# Designing a nanobody against a Pontibacter DUF4923 protein

A proline in a loop, flanked by serine and isoleucine, marks this site on the target, a DUF4923 family protein from Pontibacter. The binder is a nanobody. All structures and binding effects described here are computed, and none is measured.

Target sequence: MKKLKFLSYLIATLLMVTTVSCDDDDDDALPNNTSLLTASEWTGDKVYFQGMDVTNNPLSPIDVKSVKITFKSDGTYSGQIEGVSKSGTWEFNQTETQIIMDKDTNDELIADIKRLTSTEFWAEGDFAGVGEDVEIRFVH

Starting binder: EVQLVESGGGLVQAGGSLGLSCSASGLNFIFYVMGWYRQAPGKQREFVARITSSGSTEYADTVKGRFTISRDNAKNTVYLQMNSLKPEDTAVYYCSSDFLEVKQYWGQGTLVTVSS

In silico complex, binder last:
Amino acid sequence: MKKLKFLSYLIATLLMVTTVSCDDDDDDALPNNTSLLTASEWTGDKVYFQGMDVTNNPLSPIDVKSVKITFKSDGTYSGQIEGVSKSGTWEFNQTETQIIMDKDTNDELIADIKRLTSTEFWAEGDFAGVGEDVEIRFVH
Amino acid sequence: EVQLVESGGGLVQAGGSLGLSCSASGLNFIFYVMGWYRQAPGKQREFVARITSSGSTEYADTVKGRFTISRDNAKNTVYLQMNSLKPEDTAVYYCSSDFLEVKQYWGQGTLVTVSS
């Protein structure tokens, strides 16, 4: 039940254009994971399952490139997938190795951060809600 | 708990039309290929139609041109519009959901009877 509504955090809206200021030369904080994640809208690029790229598999249920998500430094996100829009909250775990979406709600999801750079964001979790991990790779 | 609940079955005369729907709960709908299968008495369950969340469809040859599958991702619902029905379409129709051939879920079925 809880996992059914998780997909909504994978969605961006047209009104949620990121305006995060790029102050990347600031030495008081080396580029940190929050600034990387919140810099601009992420677009889905690839889906991996059990180590295999399933992005263009005929059995793939979604067009991952339709997935857009924007994270804001205030701890909110907005996104869009396959015509469905949603927003909610996000935070890192204590070690910043995981992202926690919609914490303390029925839609809570914890995903492992596999890569986070200025251009790539890879997350792995039970996005389908059935105990099977999927890795979604985003770019911007 | 995943539940798929079909509705819309019934008795219809040959040449008629009938619409089926399937409501899904307990799963993250857009990650599933949704489909319809049918089973006539004494026969094996056979594929009828399937649809991805992005709208790509596939049909069994025996129903092409007569049946249309569609889905509403916001309502977690998949539909089967059946036109030009024939007595050989008589079967229990099952809603299915499939995640990358790893997880499959089935409804309990709805009976469609096409009288000649």

Numbering is sequential along each chain and follows no antibody scheme. That proline is the target's P61, met at the start by binder residues V33, T52 and S53. The binder's CDR1 loop lies against target F127 and A128, while its CDR3 reaches target F49, L59 and E132. Each round edits the running best, initially the starting binder.

## Round 1: S53K

Can you tell me whether predicted binding gets worse or better with S53K?

Much worse, most likely, so S53 stays. This CDR2 serine hydrogen-bonds to the backbone of target P61, and the lysine variant finds no reliable pose. A long side chain may be hard to fit at such close range.

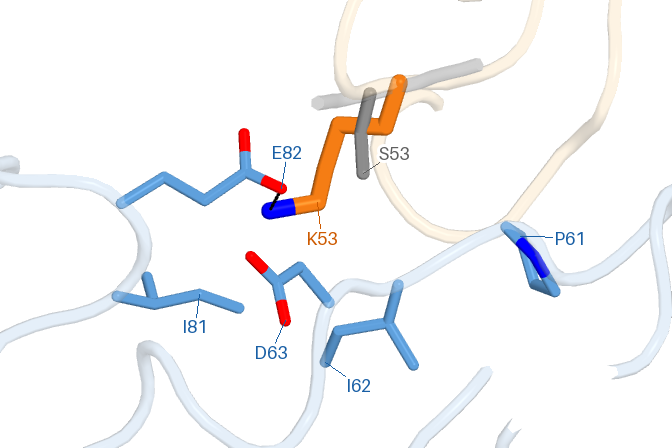
S53K near target P61, D63 and E82, with the old side chain gray, the new one orange and target residues blue. Each close-up shows one of several predicted models, with close polar atoms joined by dashes; the text follows the consensus of the predictions, so the two can differ.

## Round 2: F31P and S54A

Are F31P and S54A likely to harm binding?

Yes, the predicted harm is large, and both are dropped. Binder F31 rests against target I62, F127, A128 and I136, and binder S54 against D63. The variant cannot be placed with confidence. Losing the aromatic ring from a hydrophobic patch is a plausible cause, though the edits are not separated.

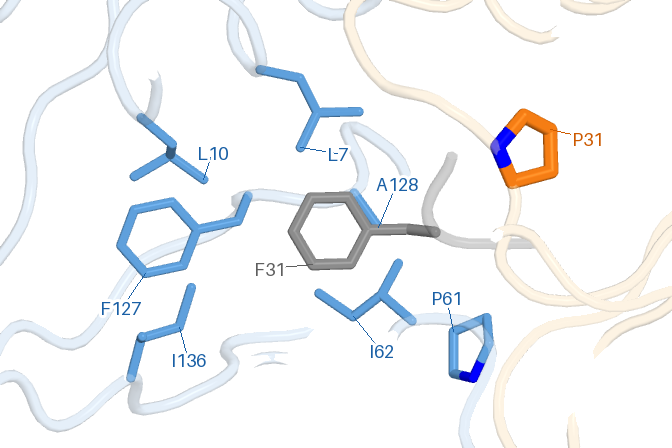
F31P laid onto the earlier design's pose, near target I62, F127, A128 and I136.

## Round 3: L100M

Does L100M render the binder less effective at binding?

No, it is predicted to be more effective, and M100 is kept. In CDR3, leucine touches target F49; methionine holds that contact and adds V54, L59, S60 and P61. Its longer, unbranched chain probably follows this largely nonpolar surface more closely.

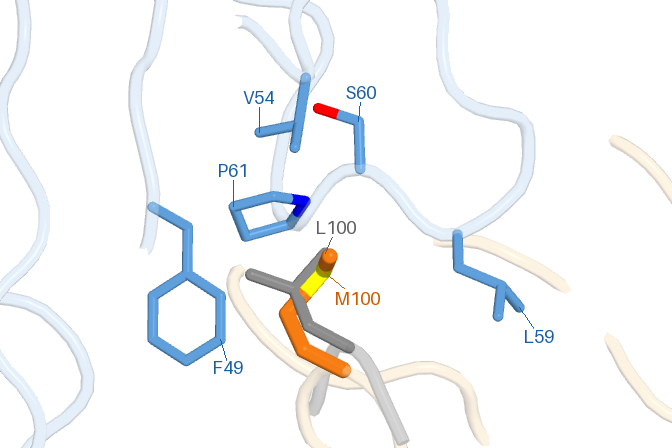
L100M with target F49, V54, L59, S60 and P61.

## Round 4: T52S and E101Y

Is it true, as my colleague thinks, that the T52S and E101Y variant should bind more poorly than the running best?

Yes, the prediction agrees, and neither edit is kept. Binder T52 only grazes target P58, while binder E101 lies against L59. No dependable pose emerges for the variant, so the contacts cannot say which edit is responsible.

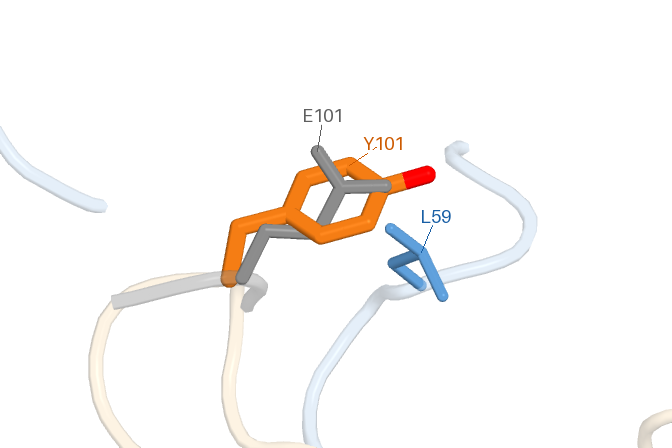
E101Y beside target L59.

## Round 5: F31V and Y105V

Is the effect of F31V and Y105V on affinity positive, negative, or null?

Strongly negative, as computed, and the pair is discarded. Binder F31 meets target P61, I62, F127 and A128, whereas binder Y105 just brushes V130. The variant has no convincing placement, perhaps because valine cannot fill the space the phenylalanine leaves.

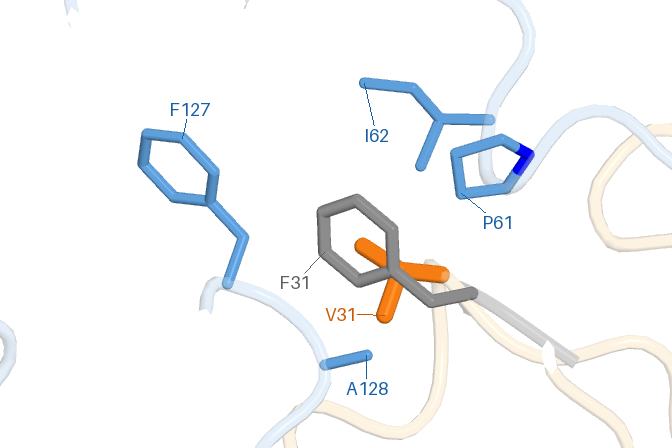
F31V with target P61, I62, F127 and A128.

## Round 6: F99Y and M100I

Does binding get worse or better with F99Y and M100I?

Far worse, by prediction, so F99 and M100 remain. Together these CDR3 residues cover the target from F49 and P61 across to V130 and V134. The variant yields no trustworthy pose. A buried hydroxyl or a branched side chain could each spoil that fit.

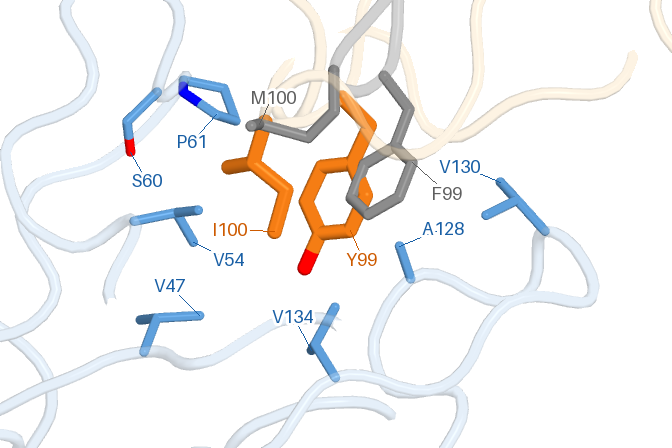
F99Y and M100I near target V54, P61, V130 and V134.

## Round 7: N28I and V102L

Are N28I and V102L likely to be harmful to binding?

Yes, they are predicted to be harmful, and are set aside. Binder N28 hydrogen-bonds to the backbone of target F127 and touches A128; binder V102 meets F49. The variant's placement is uncertain. Isoleucine's side chain cannot make that hydrogen bond, which may contribute.

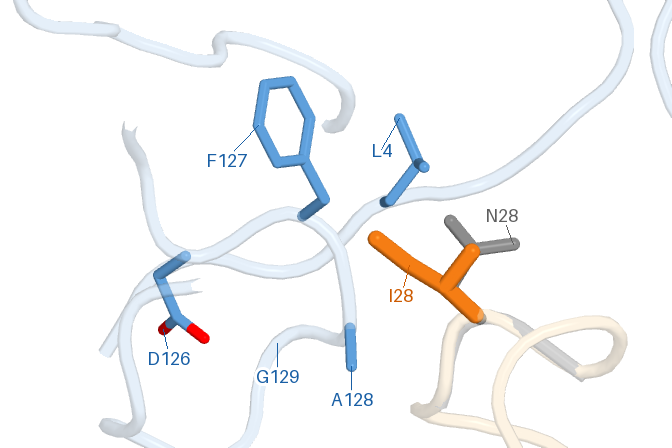
N28I laid onto the earlier design's pose, near target F127 and A128.

## Round 8: T52F and S56R

Do T52F and S56R make the binder less effective?

No, modelled binding improves, and both CDR2 edits carry forward. Where T52 skims target P58, F52 lies against L59 and S60. S56 has no lasting contact, but the longer R56 hydrogen-bonds to the backbone of target P58. Binder I30 also gains contact with target E82. Either edit could account for the improvement.

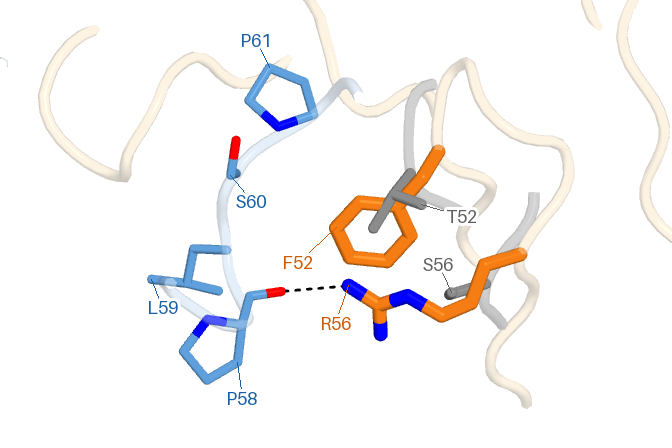
T52F and S56R along target P58 to P61.

## Round 9: F31Y and S53K

My colleague expects F31Y with S53K to bind more poorly than the running best; is that so?

Yes, computed binding is poorer, and both are dropped. Binder Y31 keeps target A128 but loses I62, F127 and I136. Binder K53 still hydrogen-bonds to target P61 and adds a salt bridge to E82. The pose shifts, trading binder N28's bond to F127 for one to A128. The new charge pair apparently cannot offset the lost hydrophobic packing.

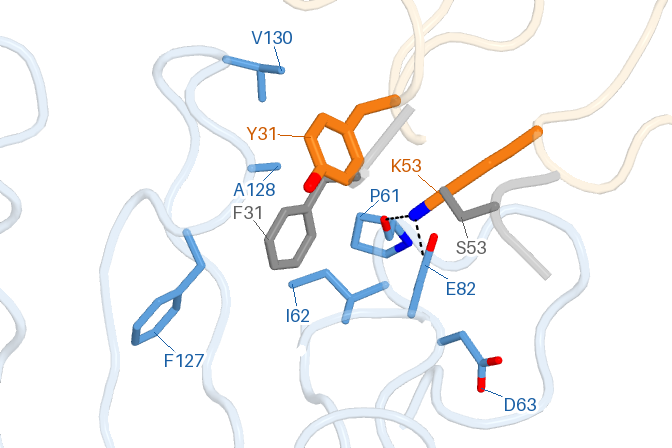
F31Y and S53K near target P61, E82, F127 and A128.

## Round 10: F31H

Is the effect of F31H on affinity positive, negative, or null?

Sharply negative in the prediction, so F31 stays. Phenylalanine nestles among target I62, F127, A128 and I136, while the histidine variant has no credible pose. This lone edit suggests that a smaller, polar ring does not satisfy the patch.

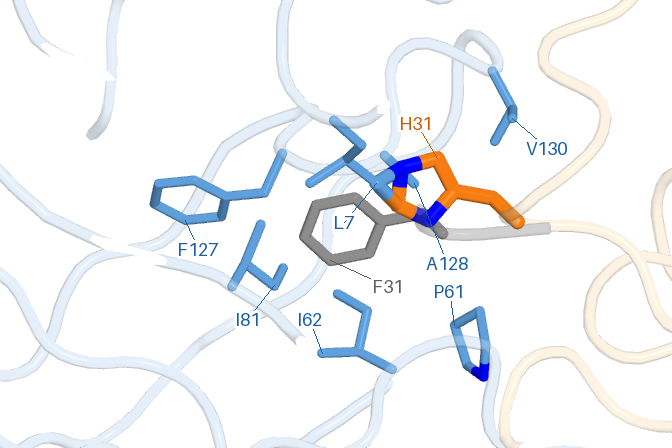
F31H near target I62, I81, F127 and A128.

## Round 11: Y32F and S53G

Can you tell me whether binding gets worse or better with Y32F and S53G?

Better, the prediction says, and both are kept. Binder F32 gives up tyrosine's hydrogen bond to target A128 but still touches A128 and V130. Binder G53 preserves the backbone bond to target P61. New backbone bonds join binder N28 to A128 and binder S54 to P61, while binder F99 trades V130 for E132. Trimming these side chains may let the loops settle closer.

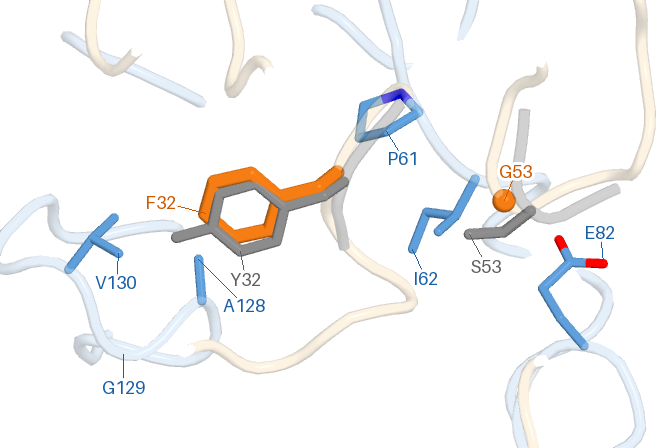
Y32F and S53G near target P61, A128 and V130.

## Round 12: L27I and V102I

Are L27I and V102I likely to hurt binding?

Yes, a loss is predicted, and neither is kept. Binder position 27 stays in faint contact with target A128 and V130, and position 102 still meets F49 and E132. The contacts do not explain this result.

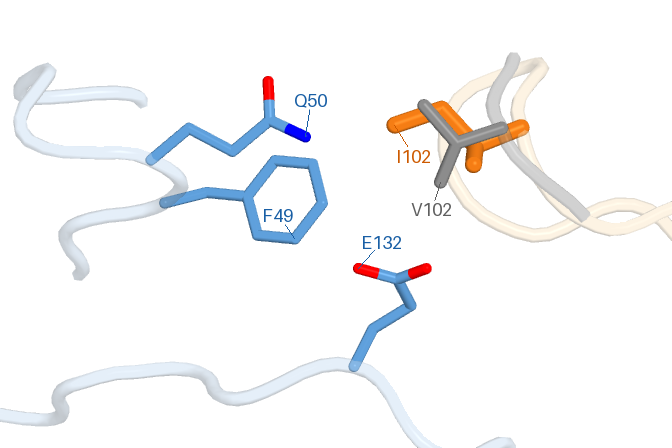
V102I with target F49, Q50 and E132.

## Round 13: I30Y and Y105V

Do I30Y and Y105V render the binder less effective?

Yes, far less effective as modelled, so both are discarded. Binder I30 sits against target I81 and E82, and binder Y105 against V130. The variant cannot be placed reliably. Tyrosine may crowd the first spot, or valine may fall short of the second.

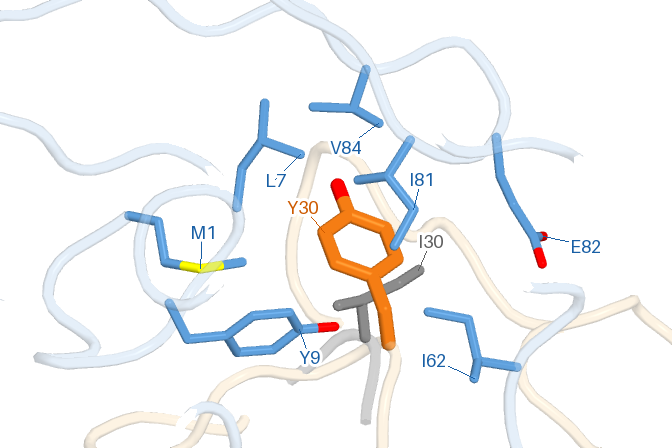
I30Y near target I62, I81, E82 and V84.

## Round 14: L27W and E101W

Is it true, as my colleague thinks, that L27W with E101W should bind more poorly than the running best?

Yes, predicted binding is weaker, and the pair is dropped. Binder W27 loses leucine's light touch on target A128 and V130. Binder W101 leaves target L59 for F49, M52 and V54, and hydrogen-bonds to Q50. These added contacts leave the decline unexplained.

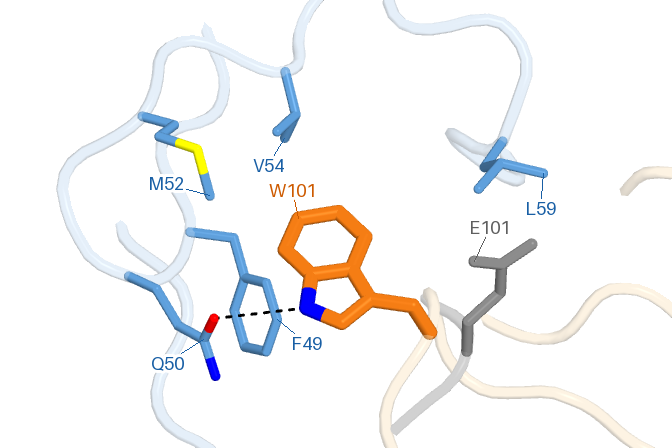
E101W with target F49, Q50, M52, V54 and L59.

## Round 15: I30V and Y105M

Is the effect of I30V and Y105M on affinity positive, negative, or null?

About null, as computed, and the running best is unchanged. Binder V30 retains target I81 and E82, while M105 only grazes the target V130 that tyrosine rests on. Both positions seem to tolerate these nonpolar substitutes.

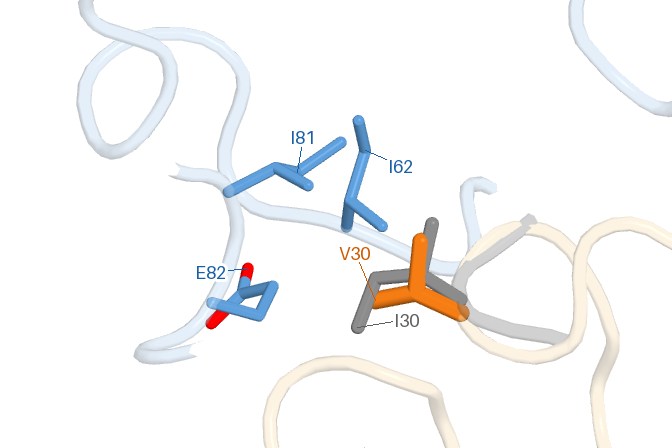
I30V with target I62, I81 and E82.

## Round 16: F31Y and S54Y

Does binding get worse or better with F31Y and S54Y?

Worse is the prediction, so neither stays. Binder Y31 gains target P61 but loses I81 and I136. Binder Y54 touches target I62 and D63 but lacks serine's backbone bond to P61. Either the poorer hydrophobic fit or the missing bond could be responsible.

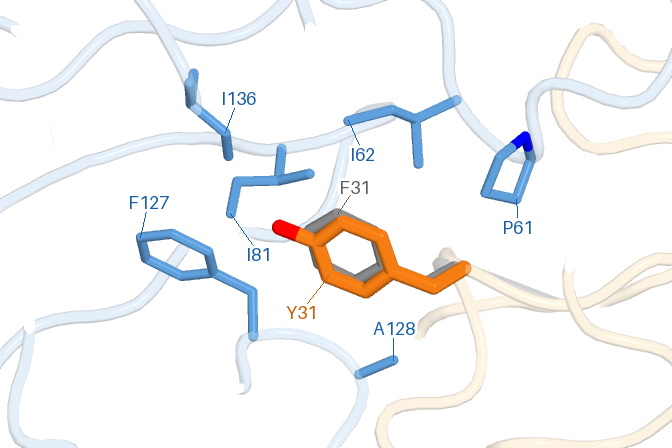
F31Y near target P61, I62, I81, F127 and I136.

## Round 17: L27E and E101P

Are L27E and E101P likely to harm binding?

Yes, severe harm is predicted, and both are dropped. Binder L27 brushes target A128 and V130, binder E101 meets L59, and the variant has no dependable pose. Proline may distort CDR3, or glutamate at 27 may sit badly near this acidic target.

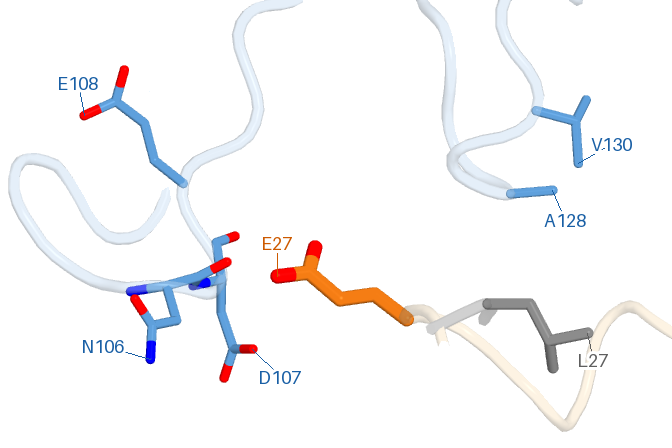
L27E with target D107, E108, A128 and V130.

## Round 18: V33W and F52S

Do V33W and F52S render the binder less effective?

No, it is predicted to bind more effectively, and both are kept. Binder W33 holds valine's contact with target P61, adds L59 and hydrogen-bonds to L59's backbone. Binder S52 keeps P61 but releases L59. Binder R56 gains a bond to target S60's backbone, while binder F31 loses I136. Serine may make room for the tryptophan, although neither edit is tested alone.

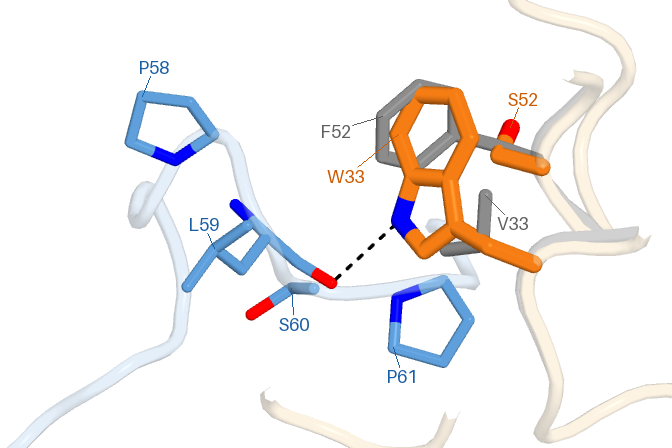
V33W and F52S along target P58 to P61.

## Which design comes out best?

The round 18 design does, with far better predicted binding than the start and a confidently modelled interface. Relative to the start, it carries Y32F, V33W, T52S, S53G, S56R and L100M.

Final binder: EVQLVESGGGLVQAGGSLGLSCSASGLNFIFFWMGWYRQAPGKQREFVARISGSGRTEYADTVKGRFTISRDNAKNTVYLQMNSLKPEDTAVYYCSSDFMEVKQYWGQGTLVTVSS

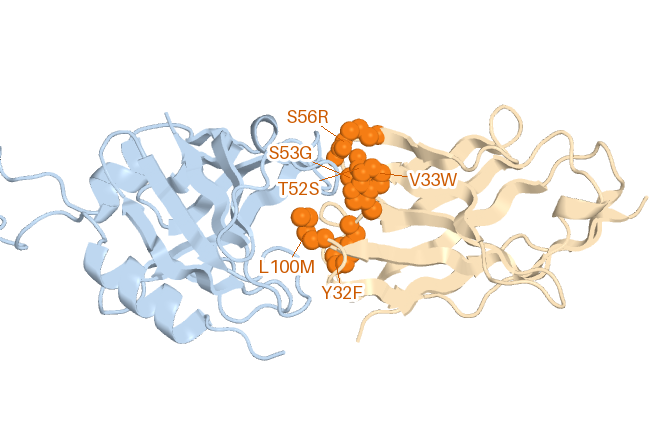
The final complex, with the target pale blue, the binder pale orange and side chains that differ from the start as orange spheres.

## What does this target want from a binder?

The predictions favor hydrophobic packing alongside hydrogen bonds to the target's backbone. In CDR1, they favor phenylalanine at 31 against target I62, I81, F127 and A128; every variant replacing it fares worse, though only histidine is tested alone. Beside it, binder N28 bonds to the backbone of target F127 and A128, isoleucine or valine serves at 30, and F32 covers target V130.

Along the target's P58 to P61 loop, they favor tryptophan at binder position 33, small residues at 52 to 54, and arginine at 56 to reach the backbone. In CDR3, they favor phenylalanine at 99 and flexible methionine at 100 against the surface around target F49.

The predictions argue against polar or smaller residues at 31 and lysine at 53. With less certainty, since the edits come in pairs, they also disfavor tyrosine at 30 or 54, aromatic residues or proline at 101, valine at 105, and the substitutes tried for L27 and V102.